Substitutions in a minibinder against an Amycolatopsis anti-sigma factor

The target is an anti-sigma factor from Amycolatopsis.

Target sequence: MVELRLPADRDLLFLARMVAEGLAGTGGFSLDELADLRLAVEEAVSVIALRADDGAEVECVFRRNSRITVTMATSSSAMLPPGPDEVGWHILRALTDSVATWTEPGPDPHGWRLCLEFTKEPRTGGP

Starting binder sequence: MTAEEVLQIVLDGLTDFKVVELNIYKDPDAPLNVTLEPSDSFITLKVENKDGNIVYVYITLKKN

The predicted pose of the binder on its target:
């Protein structure tokens, strides 16, 4: 398990993609599946960063066994998660095997913890 | 994936940034004189972003 916590700074959020790609590189994914994973992380970061409070951190948790699971969370003033009519959500569903978004009460009485999780499985073993 | 591999990936991503400080811990509450280890590592990078502000990147690696 790898946990990455970084500022919700668009110039640094690409690090989440690099970690995901590194983790996936030994996981039996085809080149096309790795490209989809890259795009999925980029879209997930965009969804999270759009809703992150000023000064918030983004917590990314990466797990790999037979599949890769990426979980992202940030502090947000939005009570409702991104809905299925969001463009980013549709893109994530197209690129991944599962995607979920939800909110939880944050430590701040007026704040929420916005969460996003997706999974990607290798369809067949790599070369 | 080892702590060294994850750190290298992050450092490769930060080539256009100024990494001001790097600290490695076994326990975030009990700082250690550190070497990189393949499991149970806490890494803090102090980074100057493109706006000139200091920000932090945290990496936690656990075996399970």

All structures and binding outcomes described here are predicted computationally, and none has been measured.

The first variant changes binder asparagine 49 to lysine, tyrosine 58 to glutamate and isoleucine 59 to valine, and is expected to be a weaker binder than the starting design. Originally, Tyr58 lies against target Arg5 and shares a backbone hydrogen bond with it, while Asn49 grazes target Asp9 and Ile59 grazes target Glu3 and Leu4. The variant cannot be placed reliably, and no single substitution can be blamed.

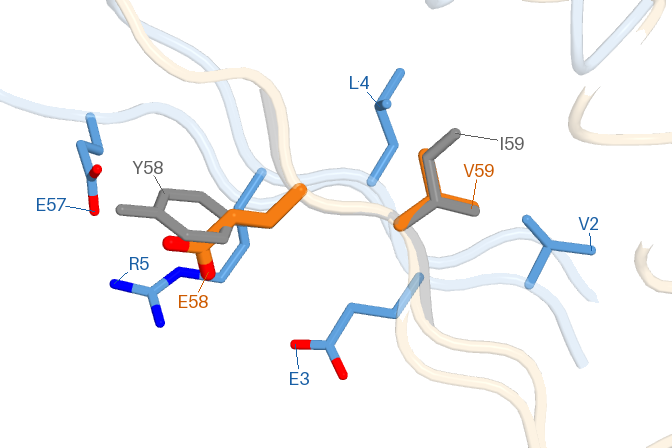
Tyrosine 58 to glutamate and isoleucine 59 to valine, with old side chains in gray, new ones in orange and target residues, including Glu3, Leu4 and Arg5, in blue. These views use one predicted model apiece and draw its polar contacts as dashes; a bond that most other predictions lack is treated as absent in the text.

Changing asparagine 49 to phenylalanine in the starting design gives a predicted loss. No reliable complex emerges, but a large hydrophobic ring may be a poor replacement for a small polar group beside the charged target Asp9.

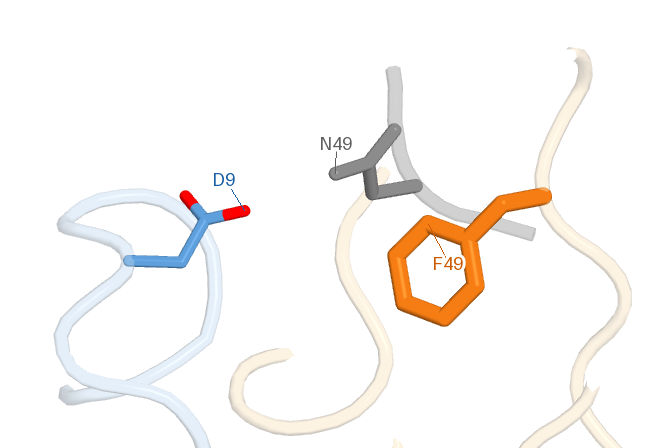
Asparagine 49 to phenylalanine, overlaid on the earlier pose near target Asp9.

Glycine 13 to tryptophan is predicted to diminish binding. Gly13, in the binder's first helix, lightly touches target Phe14, Leu15 and Met18. The variant's placement is uncertain, plausibly because the two helices leave too little room for an indole ring.

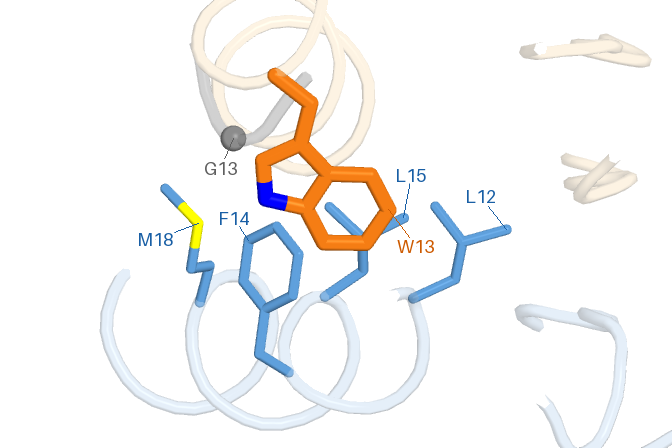
Glycine 13 to tryptophan, overlaid on the earlier pose near target Phe14, Leu15 and Met18.

With isoleucine 59 to glutamate, predicted affinity decreases. Ile59, on the binder's third strand, brushes target Glu3 and Leu4. The variant has no dependable pose, and the cost of partly burying a charge near target Leu4 is one possible reason.

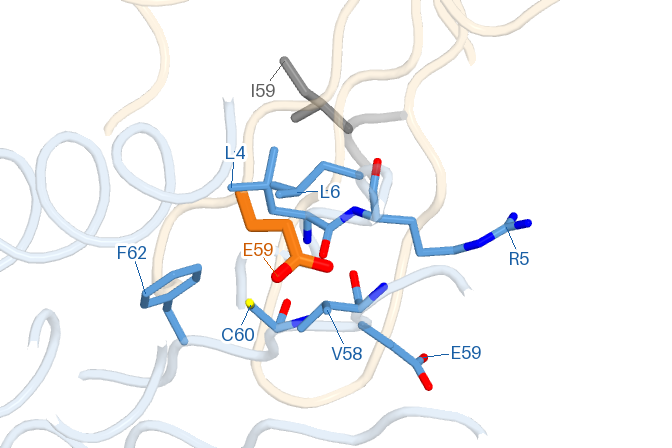
Isoleucine 59 to glutamate, overlaid on the earlier pose near target Leu4, Leu6 and Phe62.

Isoleucine 9 to methionine is expected to make a weaker binder. Ile9 rests against Met18 and Val19 of the target helix, whereas the variant finds no well-defined position. A branched side chain may fit this patch better than a flexible one. The starting design remains the incumbent.

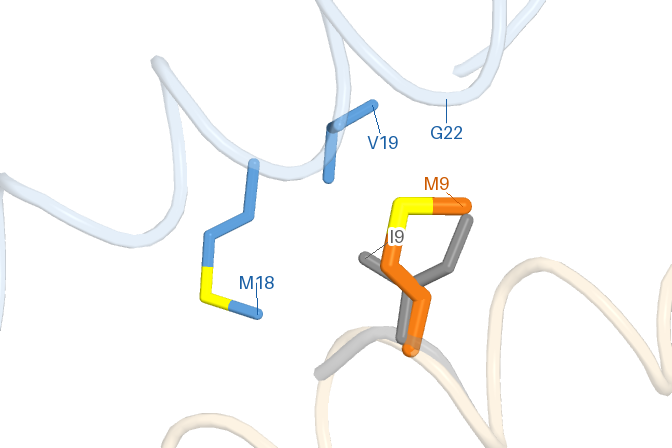
Isoleucine 9 to methionine, with target Met18, Val19 and Gly22.

Tyrosine 56 to valine brings a predicted gain and gives a new incumbent. Tyr56 skims target Arg5, Leu6 and Pro7, and Val56 skims only Arg5 and Pro7. These contacts do not explain the gain, although valine's preference for strands might contribute.

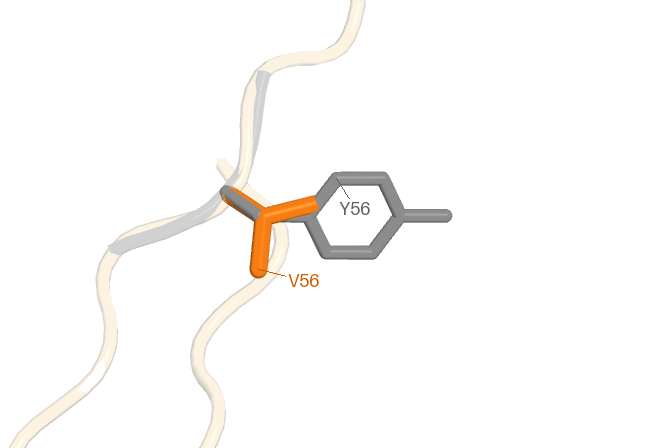
Tyrosine 56 to valine, with no target residue close enough to be drawn.

Asparagine 33 to proline, valine 56 to tyrosine and tyrosine 58 to aspartate are together predicted to boost binding, and all are carried forward. Pro33 is in a loop with no steady target contact, and the restored Tyr56 grazes target Arg5, Leu6, Pro7 and Glu57. Asp58 keeps the backbone hydrogen bond to target Arg5 but gives up the ring's packing. Binder Val10 and Phe17 also stop packing against target Leu15 and Phe14, respectively. A stiffer loop or a negative charge near target Arg5 could help, but neither effect is isolated.

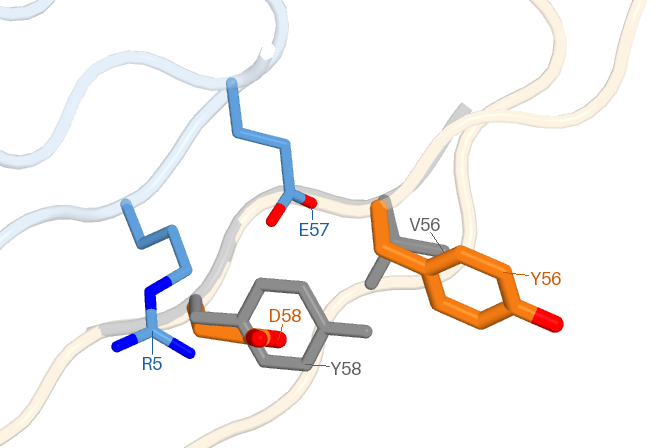
Tyrosine 58 to aspartate and valine 56 to tyrosine, with target Arg5 and Glu57.

When valine 57 to isoleucine, leucine 61 to valine and lysine 62 to arginine are combined, predicted affinity increases and the variant becomes the incumbent. Ile57 sits against target Leu6, where Val57 met both Leu6 and Leu15. Val61 remains peripheral, and Arg62 preserves the lysine's packing and backbone hydrogen bond with target Met1. The contacts offer no clear reason for the improvement.

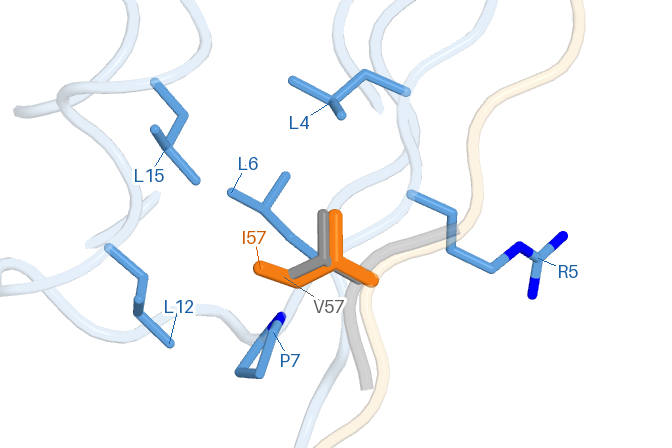
Valine 57 to isoleucine, with target Leu4, Leu6 and Leu15.

Isoleucine 57 to methionine, aspartate 58 to proline and arginine 62 to lysine produce a large predicted loss. In the incumbent these positions meet target Leu6, Arg5 and Met1, but the variant has no trustworthy pose. Proline is a likely contributor, since it lacks the amide hydrogen used in strand pairing, though it is not tested alone.

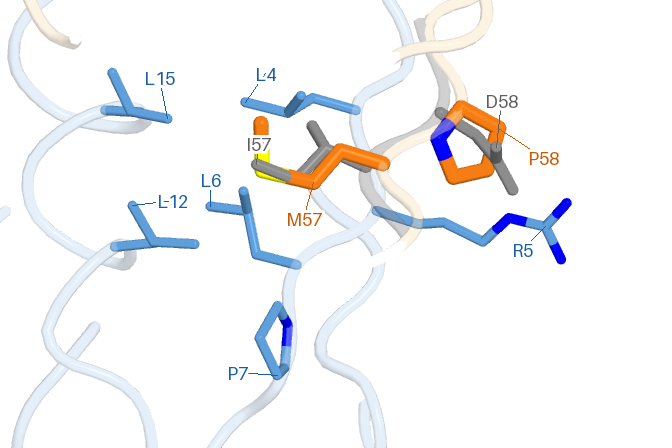
Isoleucine 57 to methionine and aspartate 58 to proline, with target Arg5, Leu6 and Leu15.

Leucine 14 to valine is predicted to diminish binding. Both residues contact target Leu15 from the binder helix. Valine is shorter and less favorable in helices, so it may make that contact less effectively.

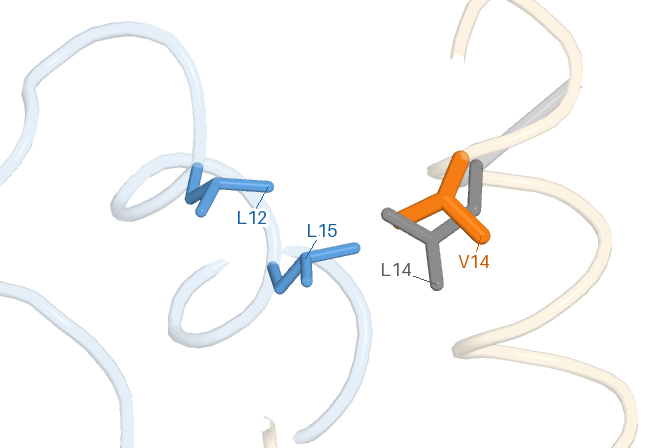
Leucine 14 to valine, with target Leu12 and Leu15.

A variant with aspartate 12 to glutamate and glycine 13 to leucine is expected to be a much weaker binder. Position 12 loses its faint contact with target Met18, while Leu13 presses on target Phe14, Leu15 and Met18, which glycine only brushed. Binder Ile59 gains packing with target Leu4 and binder Arg62 gains a salt bridge to target Glu3, yet binder Ile9 stops packing against target Val19. As with tryptophan, bulk at position 13 may disturb the fit of the helices, though Glu12 could share responsibility.

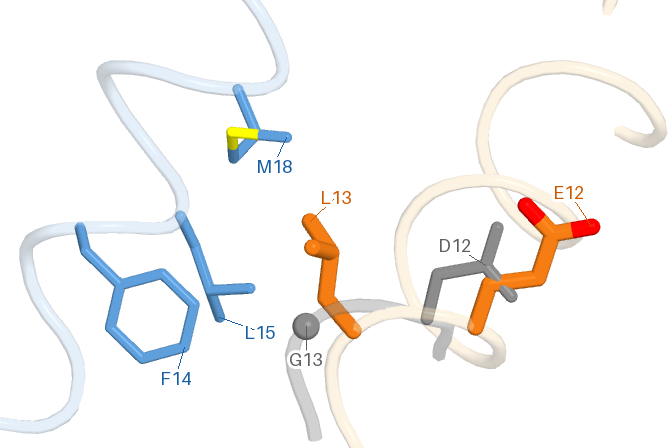
Glycine 13 to leucine and aspartate 12 to glutamate, with target Phe14, Leu15 and Met18.

Isoleucine 9 to leucine, aspartate 58 to tryptophan and threonine 60 to histidine leave predicted affinity essentially unchanged, so the incumbent stays. Leu9 meets target Met18 and Val19 more loosely than Ile9. Both strand positions keep their backbone hydrogen bonds, while Trp58 adds packing with target Glu3 and Arg5, and His60 adds a hydrogen bond to that glutamate. Gains on the strand may offset a loss on the helix.

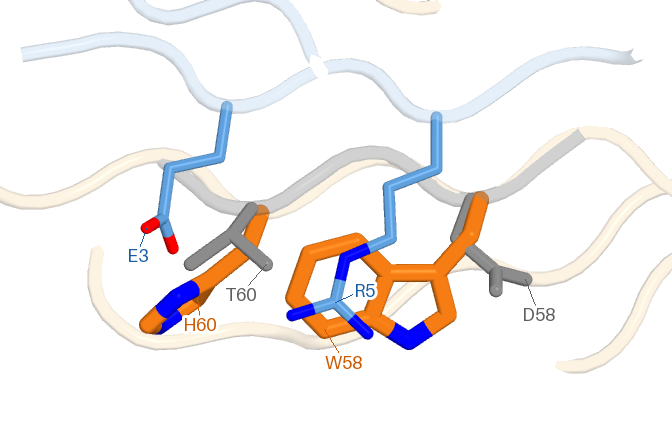
Aspartate 58 to tryptophan and threonine 60 to histidine, with target Glu3 and Arg5.

Serine 39 to glycine with threonine 60 to arginine yields a predicted gain, and both enter the incumbent. Loop position 39 has no steady target contact before or after. Arg60 retains the backbone hydrogen bond to target Glu3 and adds packing and a salt bridge. Binder Arg62 now also bridges to that glutamate, while binder Lys50 stops packing against target Asp11. Charge pairing may help, but its effect cannot be separated from that of the glycine.

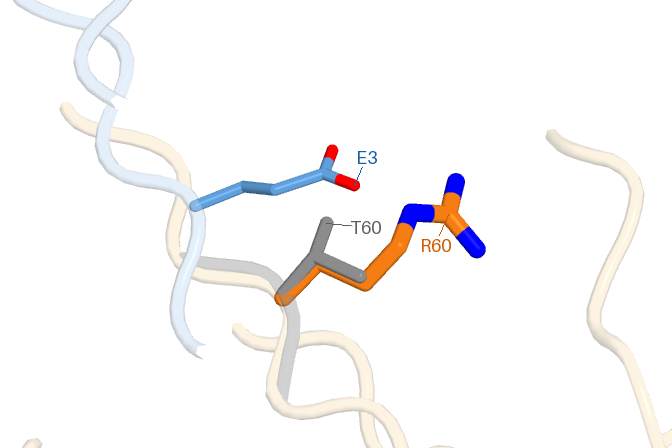
Threonine 60 to arginine, with target Glu3.

With valine 6 to tyrosine, valine 10 to leucine and isoleucine 57 to serine, predicted affinity decreases sharply. Tyr6 reaches target Val19 as well as Val2, and Leu10 sits more firmly on target Leu15. Ser57 trades packing against target Leu6 for a hydrogen bond to the backbone of target Arg5. Although contacts appear elsewhere, binder Ile9 and Val55 lose their packing with target Val19 and Pro7. A polar residue in a hydrophobic site, crowding by the helix, or both could account for the result.

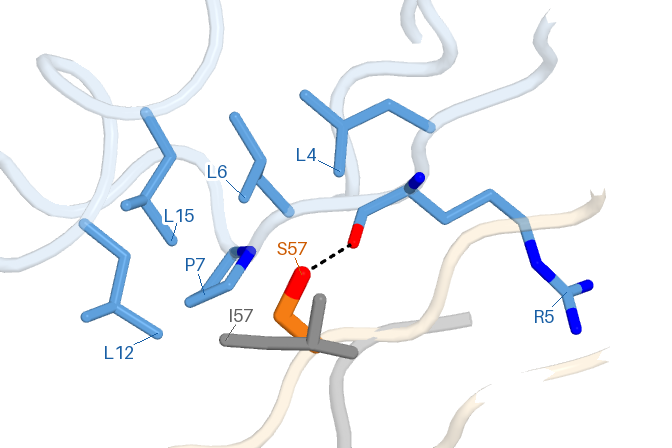
Isoleucine 57 to serine, with target Arg5, Leu6 and Leu15.

Arginine 60 to alanine is expected to give a stronger binder, and it is retained. Ala60 keeps the backbone hydrogen bond and packing with target Glu3 but has no salt bridge. That bridge therefore seems dispensable, perhaps because binder Arg62 already pairs with the same glutamate and a second long side chain is costly to immobilize.

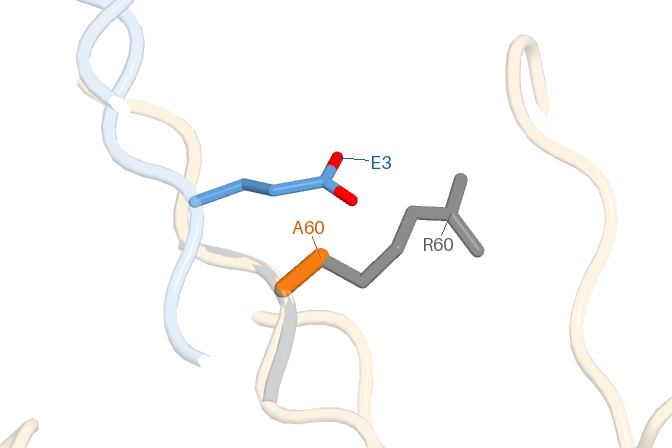
Arginine 60 to alanine, with target Glu3.

Isoleucine 59 to arginine causes a large predicted loss. Ile59 lightly touches target Val2, Glu3 and Leu4, and the variant cannot be positioned with confidence. Since glutamate also fares poorly here, the site appears to need a nonpolar residue, whether for the interface or for the binder's own fold.

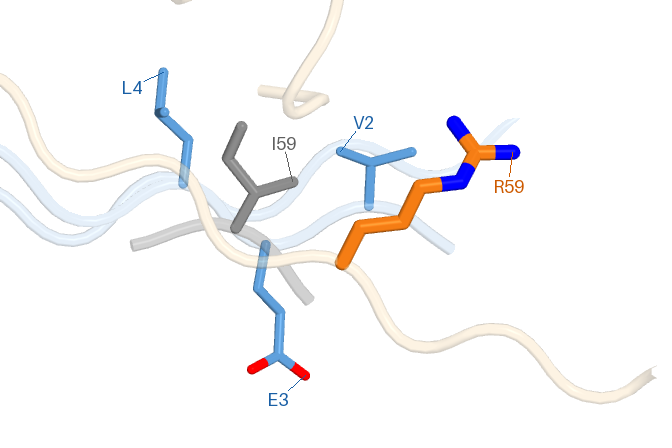
Isoleucine 59 to arginine, overlaid on the earlier pose near target Val2, Glu3 and Leu4.

Leucine 14 to valine, arginine 62 to histidine and asparagine 64 to threonine are jointly predicted to diminish binding. Val14 still meets target Leu15, His62 replaces the salt bridge to target Glu3 with a hydrogen bond, and Thr64 makes fuller contact with target Met1. Binder Val55 gains packing with target Leu12, while binder Phe17 loses it with target Asp11. Val14 is unfavorable alone, so the effects of the other two substitutions remain unclear.

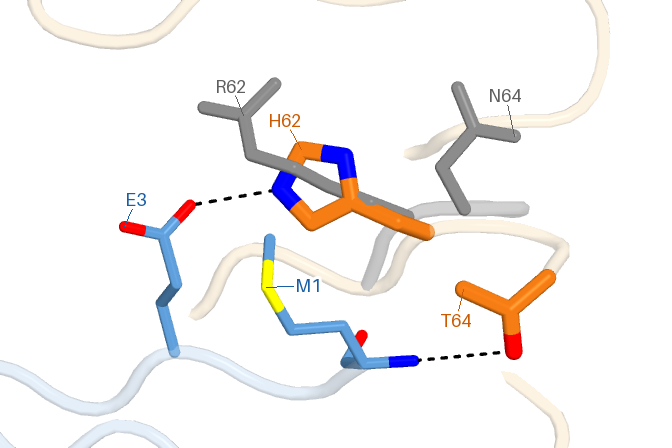
Arginine 62 to histidine and asparagine 64 to threonine, with target Met1 and Glu3.

The best design overall is the incumbent containing Ala60, which is expected to be a much stronger binder than the starting design. It carries asparagine 33 to proline, serine 39 to glycine, valine 57 to isoleucine, tyrosine 58 to aspartate, threonine 60 to alanine, leucine 61 to valine and lysine 62 to arginine.

Final binder sequence: MTAEEVLQIVLDGLTDFKVVELNIYKDPDAPLPVTLEPGDSFITLKVENKDGNIVYIDIAVRKN

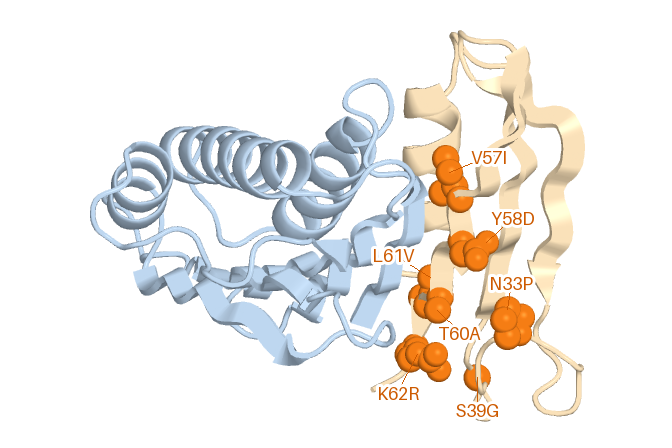
The final complex, with the target in pale blue, the binder in pale orange and side chains that differ from the start as orange spheres.

The predictions favor a binder strand whose positions 58, 60 and 62 pair through the backbone with target Arg5, Glu3 and Met1. Position 58 accommodates aspartate or an aromatic residue, alanine suffices at 60, and arginine at 62 supplies a salt bridge to target Glu3. Hydrophobic residues flank this pairing, with binder Val55 on target Pro7, binder Ile57 on target Leu6, and isoleucine kept at 59.

Around the binder helix, the predictions favor Ile9 against target Met18 and Val19, Leu14 against target Leu15, and glycine at 13. Binder Met1, Val6 and Phe17 complete the interface at target Gly22 and Leu23, Val2, and Asp11 and Leu12, respectively. The predictions disfavor charge at binder position 59, bulk at 13, methionine at 9, valine at 14 and phenylalanine at 49. Proline at 58 and serine at 57 are also suspect, though only from combined substitutions. Added contacts alone are a poor guide to predicted affinity.